Client: The target is a DUF2750 domain-containing protein from Pirellulaceae: MFSSKRFNAVDLSGDERLQYFIRTVRENKELWGLYADGWAESTDEQRRKGFIVFPDQPHAELCATDKWNRYSPKLIKLSSFLDRFLDKLAKQKYTIAVFPTPFDGPVQVEPDALRQELA

The starting minibinder is: LDVKALAIKRLKKEEYGDYNIEIQWQKSRINKDGYLKVAAEFVVTPLSDPSKAETKYKALKFKLN

Folding the sequences together gives this model.
Amino acid sequence: MFSSKRFNAVDLSGDERLQYFIRTVRENKELWGLYADGWAESTDEQRRKGFIVFPDQPHAELCATDKWNRYSPKLIKLSSFLDRFLDKLAKQKYTIAVFPTPFDGPVQVEPDALRQELA
Amino acid sequence: LDVKALAIKRLKKEEYGDYNIEIQWQKSRINKDGYLKVAAEFVVTPLSDPSKAETKYKALKFKLN
């Protein structure tokens, strides 16, 4: 029960959280979204939709509050993300909104750029 | 200001009134709008069945007056 070290990532900058996400997802071959009747999305200041992702279940669960209080963490296999999600999201002009926390917003990454880091 | 006590009180009021609550990790920040935001990892144990402890994660928000 040494989960407090994983939450050190909450203190990281956006760029550091992005690198933490990439490393964690490559190692574990999985990532997490928030799901209810559909996947949780964000809208950035330019009104572009973002698909929200997290490196593990505890970090996703921390964000399942307020407008997402009915959402639950849901696992996405890395293979499914690479083979299905990223292509669909790119066609729909989504960004990937990586690793928001209760304190700081996500890092926006283009689907094709994230594919290159995770493949 | 006792952030741990505030968090436990809110958790009991909102969902875990019949539970013992133990905070394992927390982080708080006061944002520019005057809200105290608290993120926590905590264990809830039903008072009725101590063998059924579960680990939970939640973010809470408190308006400071």

Consultant: Every structure and effect on binding here is a model's prediction, with no assay behind it.

Client: The first mutant changes the binder's W to F at position 25 and Y to F at position 57. W25 touches target S4, F7 and V10; Y57 touches target F7, P58, E61 and L62.

Consultant: Predicted binding is about unchanged, so the start remains the parent sequence. On the target, F25 trades V10 for S3, and F57 trades F7 for F2. Keeping both rings aromatic may preserve comparable packing.

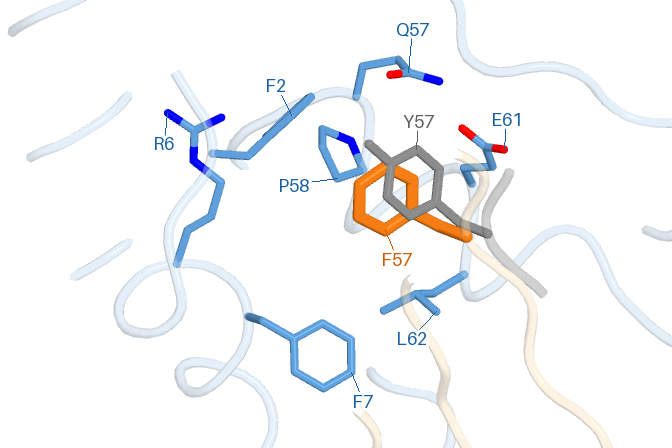
Y to F at position 57, old side chain gray and new orange, with target residues including F2, F7 and L62 in blue. Here and below, any dashes link polar atoms that lie close in one sampled model; some don't hold up in repeat predictions, and the text doesn't count them.

Client: What about E to P at position 41 and K to A at position 61? E41 hydrogen-bonds to target S3 and touches F7; K61 grazes target D66.

Consultant: Predicted affinity is lower. P41 keeps only the F7 contact, and A61 has no lasting partner. Proline, lacking a backbone NH, may also disturb the binder's second strand.

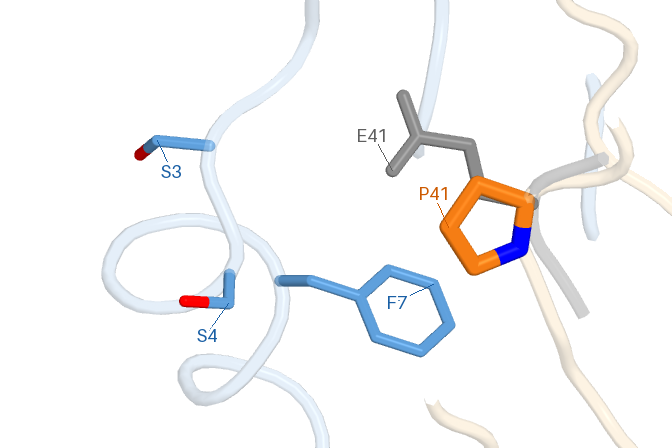
E to P at position 41, beside target S3, S4 and F7.

Client: And R to M at position 29, A to Y at position 39 and K to Y at position 61? R29 meets target F103 and D104, A39 lies against target P102 and F103, and K61 skims target D66.

Consultant: Predicted binding is far weaker, with no reliable placement of the binder. Tyrosine may be too bulky at 39, though no mutation is isolated.

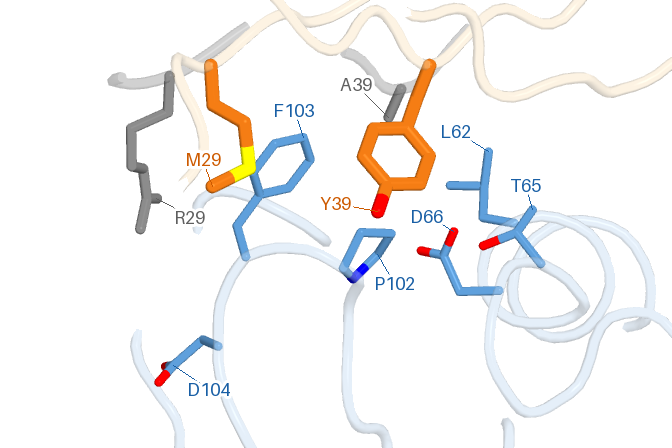
A to Y at position 39 and R to M at position 29, near target P102, F103 and D104.

Client: Next is I to V at position 30, T to P at position 55 and A to T at position 59. Only A59 has a steady partner, target P102.

Consultant: This is computed to be strongly favorable, and all three enter the parent sequence. T59 keeps P102, reaches target T65 and hydrogen-bonds to the backbone of target L62. Its small, hydroxyl-bearing side chain plausibly helps, since V30 and P55 make no steady contact.

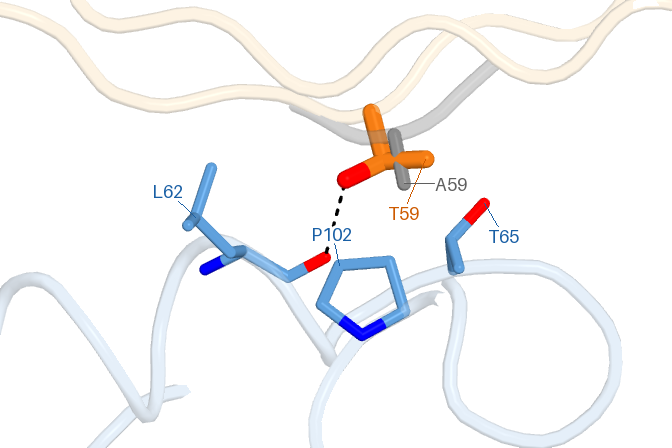
A to T at position 59, with target L62, T65 and P102.

Client: How about R to K at position 29, A to Y at position 39 and E to L at position 41? On the target, R29 contacts F103 and D104, A39 contacts P102 and F103, and E41 contacts F7.

Consultant: Predicted affinity is much lower, and no dependable complex emerges. Both mutants carrying Y39 behave this way, suggesting little room against that target loop.

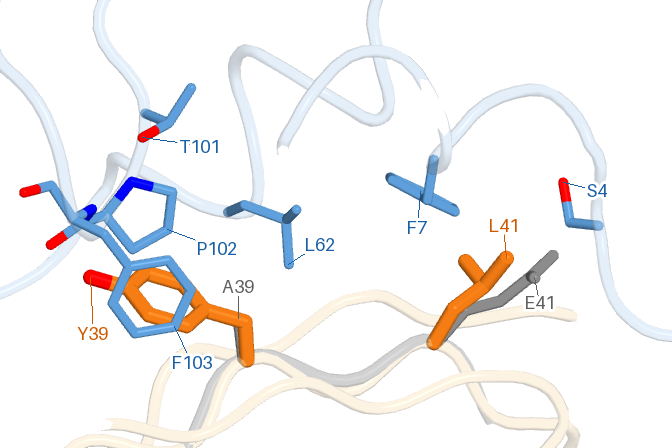
A to Y at position 39 and E to L at position 41, overlaid on the parent's pose near target F7, P102 and F103.

Client: Take Q to I at position 24, K to R at position 58 and T to M at position 59. Q24 has no steady partner, K58 brushes target L62, and T59 meets target L62, T65 and P102.

Consultant: The set is computed to be strongly unfavorable. R58 gains a salt bridge to target E61, but M59 retains only P102. Losing threonine's hydrogen bond and compact fit probably matters.

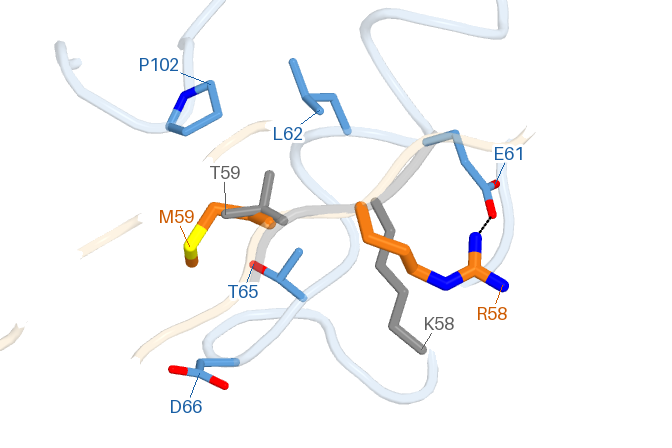
T to M at position 59 and K to R at position 58, with target E61, L62 and P102.

Client: What of Q to K at position 24, outside the interface, and T to A at position 59, which hydrogen-bonds to target L62?

Consultant: Predicted binding is weaker. K24 finds no partner, and A59 touches only target P102, again suggesting that threonine's extra contacts count.

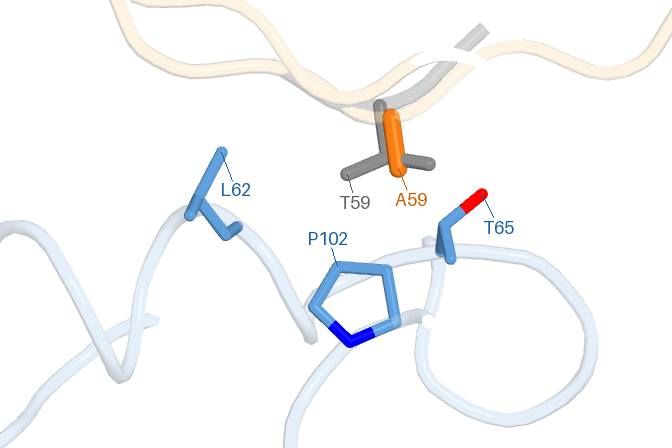
T to A at position 59, beside target L62, T65 and P102.

Client: Now R to L at position 29, Y to Q at position 57 and K to R at position 58. On the target, R29 engages F103 and D104, Y57 covers F7, P58, E61 and L62, and K58 grazes L62.

Consultant: Predicted affinity is lower. L29 still touches F103 but loses the hydrogen bond to its backbone and the D104 salt bridge. Q57 keeps the same neighbors without a ring. Either change might outweigh R58's new pairing with target E61.

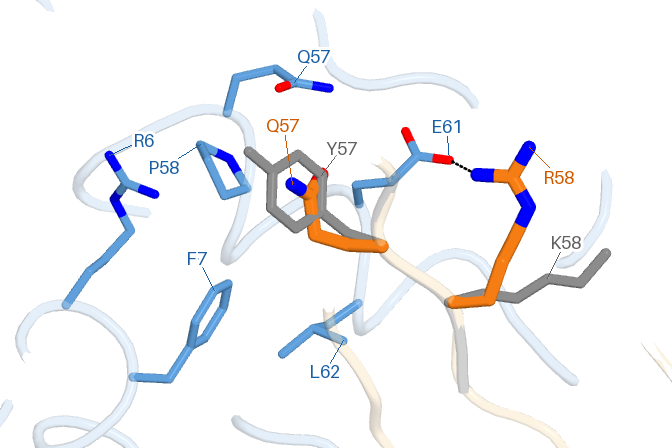
Y to Q at position 57 and K to R at position 58, near target F7, P58, E61 and L62.

Client: And N to E at position 31 with E to M at position 41? N31 lacks a steady contact; E41 rests on target F7.

Consultant: Predicted binding is stronger, and both join the parent sequence. M41 nestles against target F2, S4 and F7, and binder V43 and P55 now reach F2. A flexible nonpolar chain likely suits these rings better than a carboxylate, although E31, just brushing target F103, may contribute.

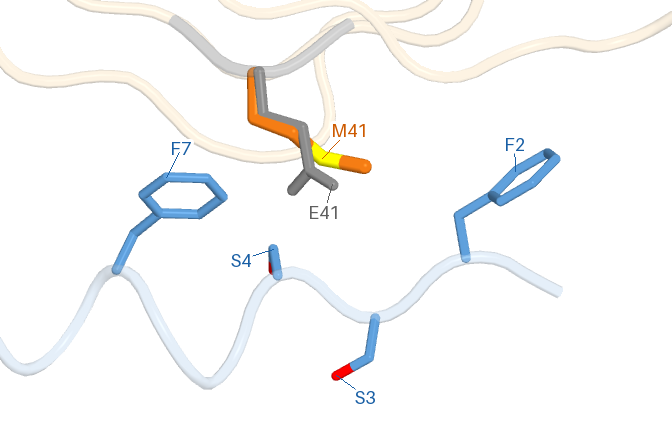
E to M at position 41, among target F2, S4 and F7.

Client: Consider K to A at position 27, A to G at position 39 and K to S at position 58. K27 pairs with target D11 and touches F103, A39 meets target P102 and F103, and K58 skims target L62.

Consultant: Predicted affinity is far lower, and the binder's placement is uncertain. Trimming these side chains presumably removes a salt bridge and packing, while glycine may loosen the strand.

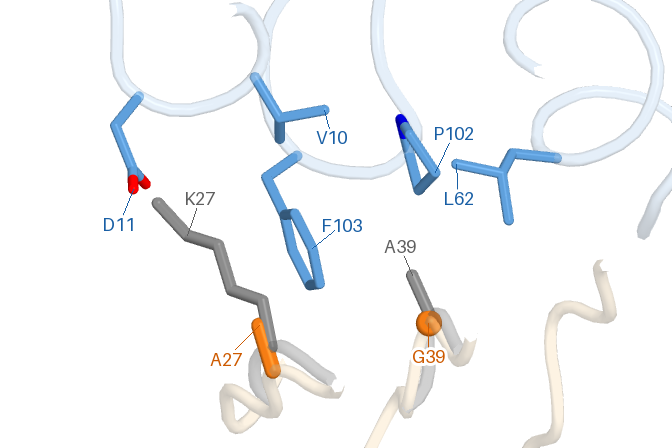
K to A at position 27 and A to G at position 39, overlaid on the parent's pose near target D11, P102 and F103.

Client: What about R to V at position 29 and Y to Q at position 57? R29 hydrogen-bonds to target F103's backbone; Y57 spans target F7, P58, E61 and L62.

Consultant: Predicted binding is much weaker. V29 touches F103 without that bond, and Q57 loses F7. The shorter side chains probably weaken separate parts of the interface.

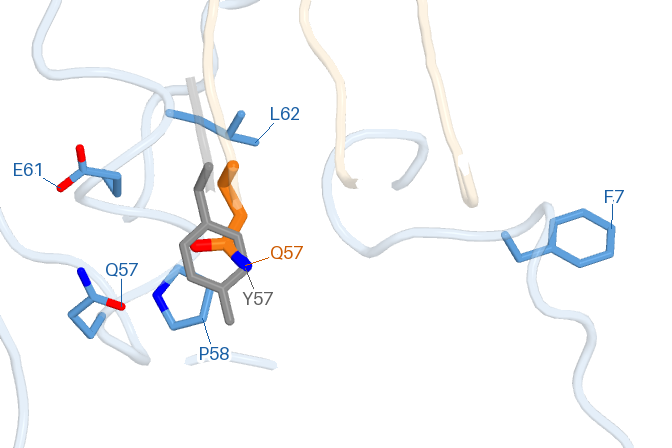
Y to Q at position 57, with target F7, P58, E61 and L62.

Client: Then S to A at position 28, K to R at position 37 and Y to F at position 57? S28 grazes target F103, K37 engages target D66, P102 and F103, and Y57 sits as before.

Consultant: Together they are computed to be unfavorable. R37 keeps the D66 salt bridge but loses lysine's hydrogen bond to the P102 backbone, a possible cause. F57 gains target F2 as binder V43 loses it.

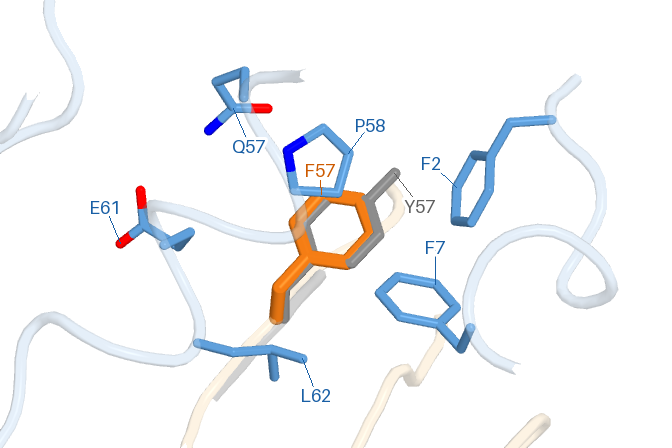
Y to F at position 57, near target F2, F7 and L62.

Client: How do S to N at position 28, E to K at position 54 and Y to I at position 57 fare? S28 and E54 lightly touch target F103 and F2, respectively; Y57 covers its patch around target L62.

Consultant: Predicted affinity is lower. I57 keeps tyrosine's partners and adds F2, while K54 loses its slight contact. The contacts don't readily explain this result.

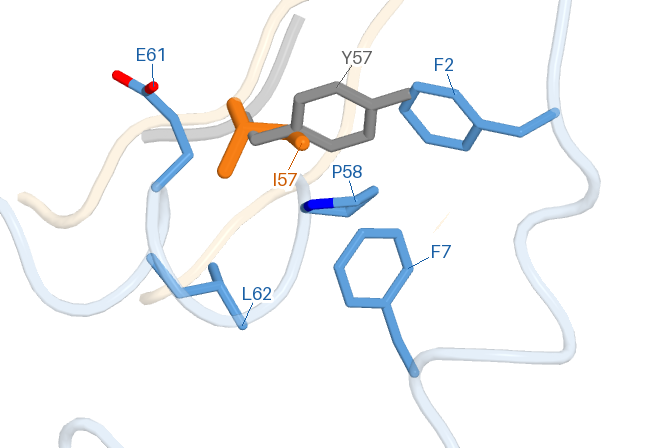
Y to I at position 57, among target F2, F7, P58 and L62.

Client: And A to K at position 53 with Y to R at position 57? A53, in a loop, brushes target F2; Y57 lies on target F7, P58, E61 and L62.

Consultant: The pair is computed to be highly unfavorable. K53 has no steady partner. R57 abandons F7, P58 and L62, forming a salt bridge with E61 and reaching target A64 and T65. These contacts apparently cannot replace the ring's nonpolar packing.

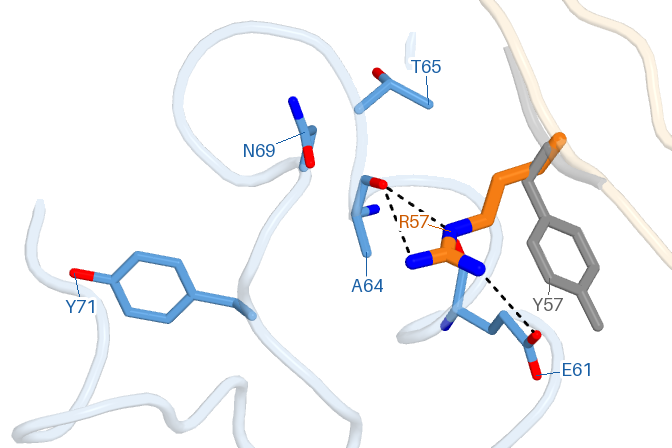
Y to R at position 57, with the parent overlaid on the new pose near target E61, A64 and T65.

Client: Next, W to M at position 25 and P to N at position 55. W25 contacts target F7, V10 and L62; P55 contacts target F2.

Consultant: Predicted binding is far weaker. M25 reaches only target S4 and F7, and N55 lets go of F2. Reduced hydrophobic coverage is the likely cost.

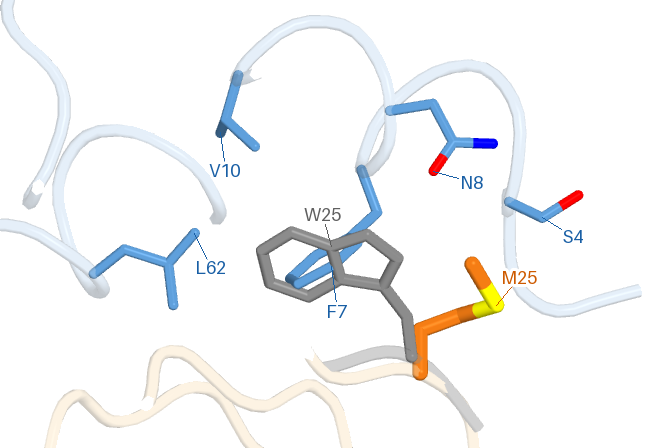
W to M at position 25, with target S4, F7, V10 and L62.

Client: What of Y to F at position 57 and K to F at position 61? Y57 occupies the same patch, and K61 forms a salt bridge with target D66.

Consultant: Predicted affinity is much lower. F57 adds target F2, while F61 leans on target T65 and D66 without the charge pairing. That loss may be responsible, though tyrosine's missing hydroxyl could also matter.

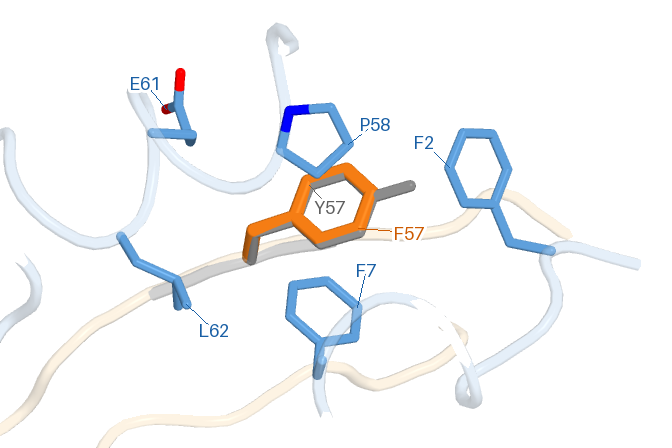
Y to F at position 57, beside target F2, F7, E61 and L62.

Client: Which sequence ranks highest overall?

Consultant: The one carrying V30, E31, M41, P55 and T59, with predicted binding far stronger than the start's: LDVKALAIKRLKKEEYGDYNIEIQWQKSRVEKDGYLKVAAMFVVTPLSDPSKAEPKYKTLKFKLN

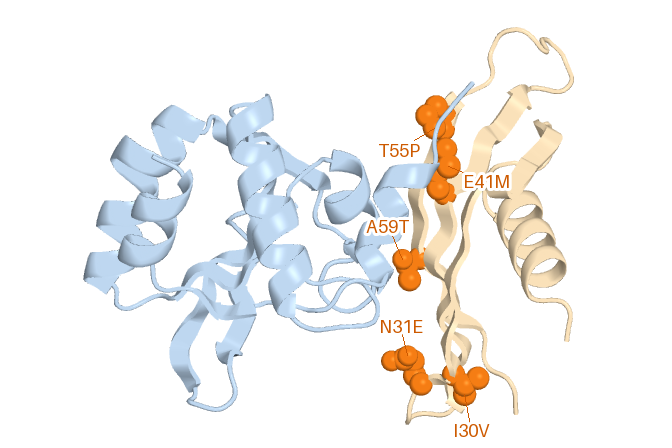
The whole final complex, target pale blue and binder pale orange, with side chains that differ from the start as orange spheres.

Client: So what does this target want from a binder?

Consultant: The predictions favor three strands presenting a hydrophobic face. Aromatic W25 and Y57 cover target F7 and L62, while nonpolar M41, V43 and P55 gather around target F2. Small A39 fits against target P102 and F103, and T59 offers a hydrogen bond to target L62's backbone.

They also favor long, basic side chains alongside: K27 for target D11, K37 and K61 for target D66, and R29 and K37 for the target backbone at F103 and P102.

The mutations come in groups, so individual blame is tentative. Still, the predictions argue against bulk or glycine at 39, proline at 41, nonaromatic residues at 25 or 57, replacing T59, and stripping those positive charges.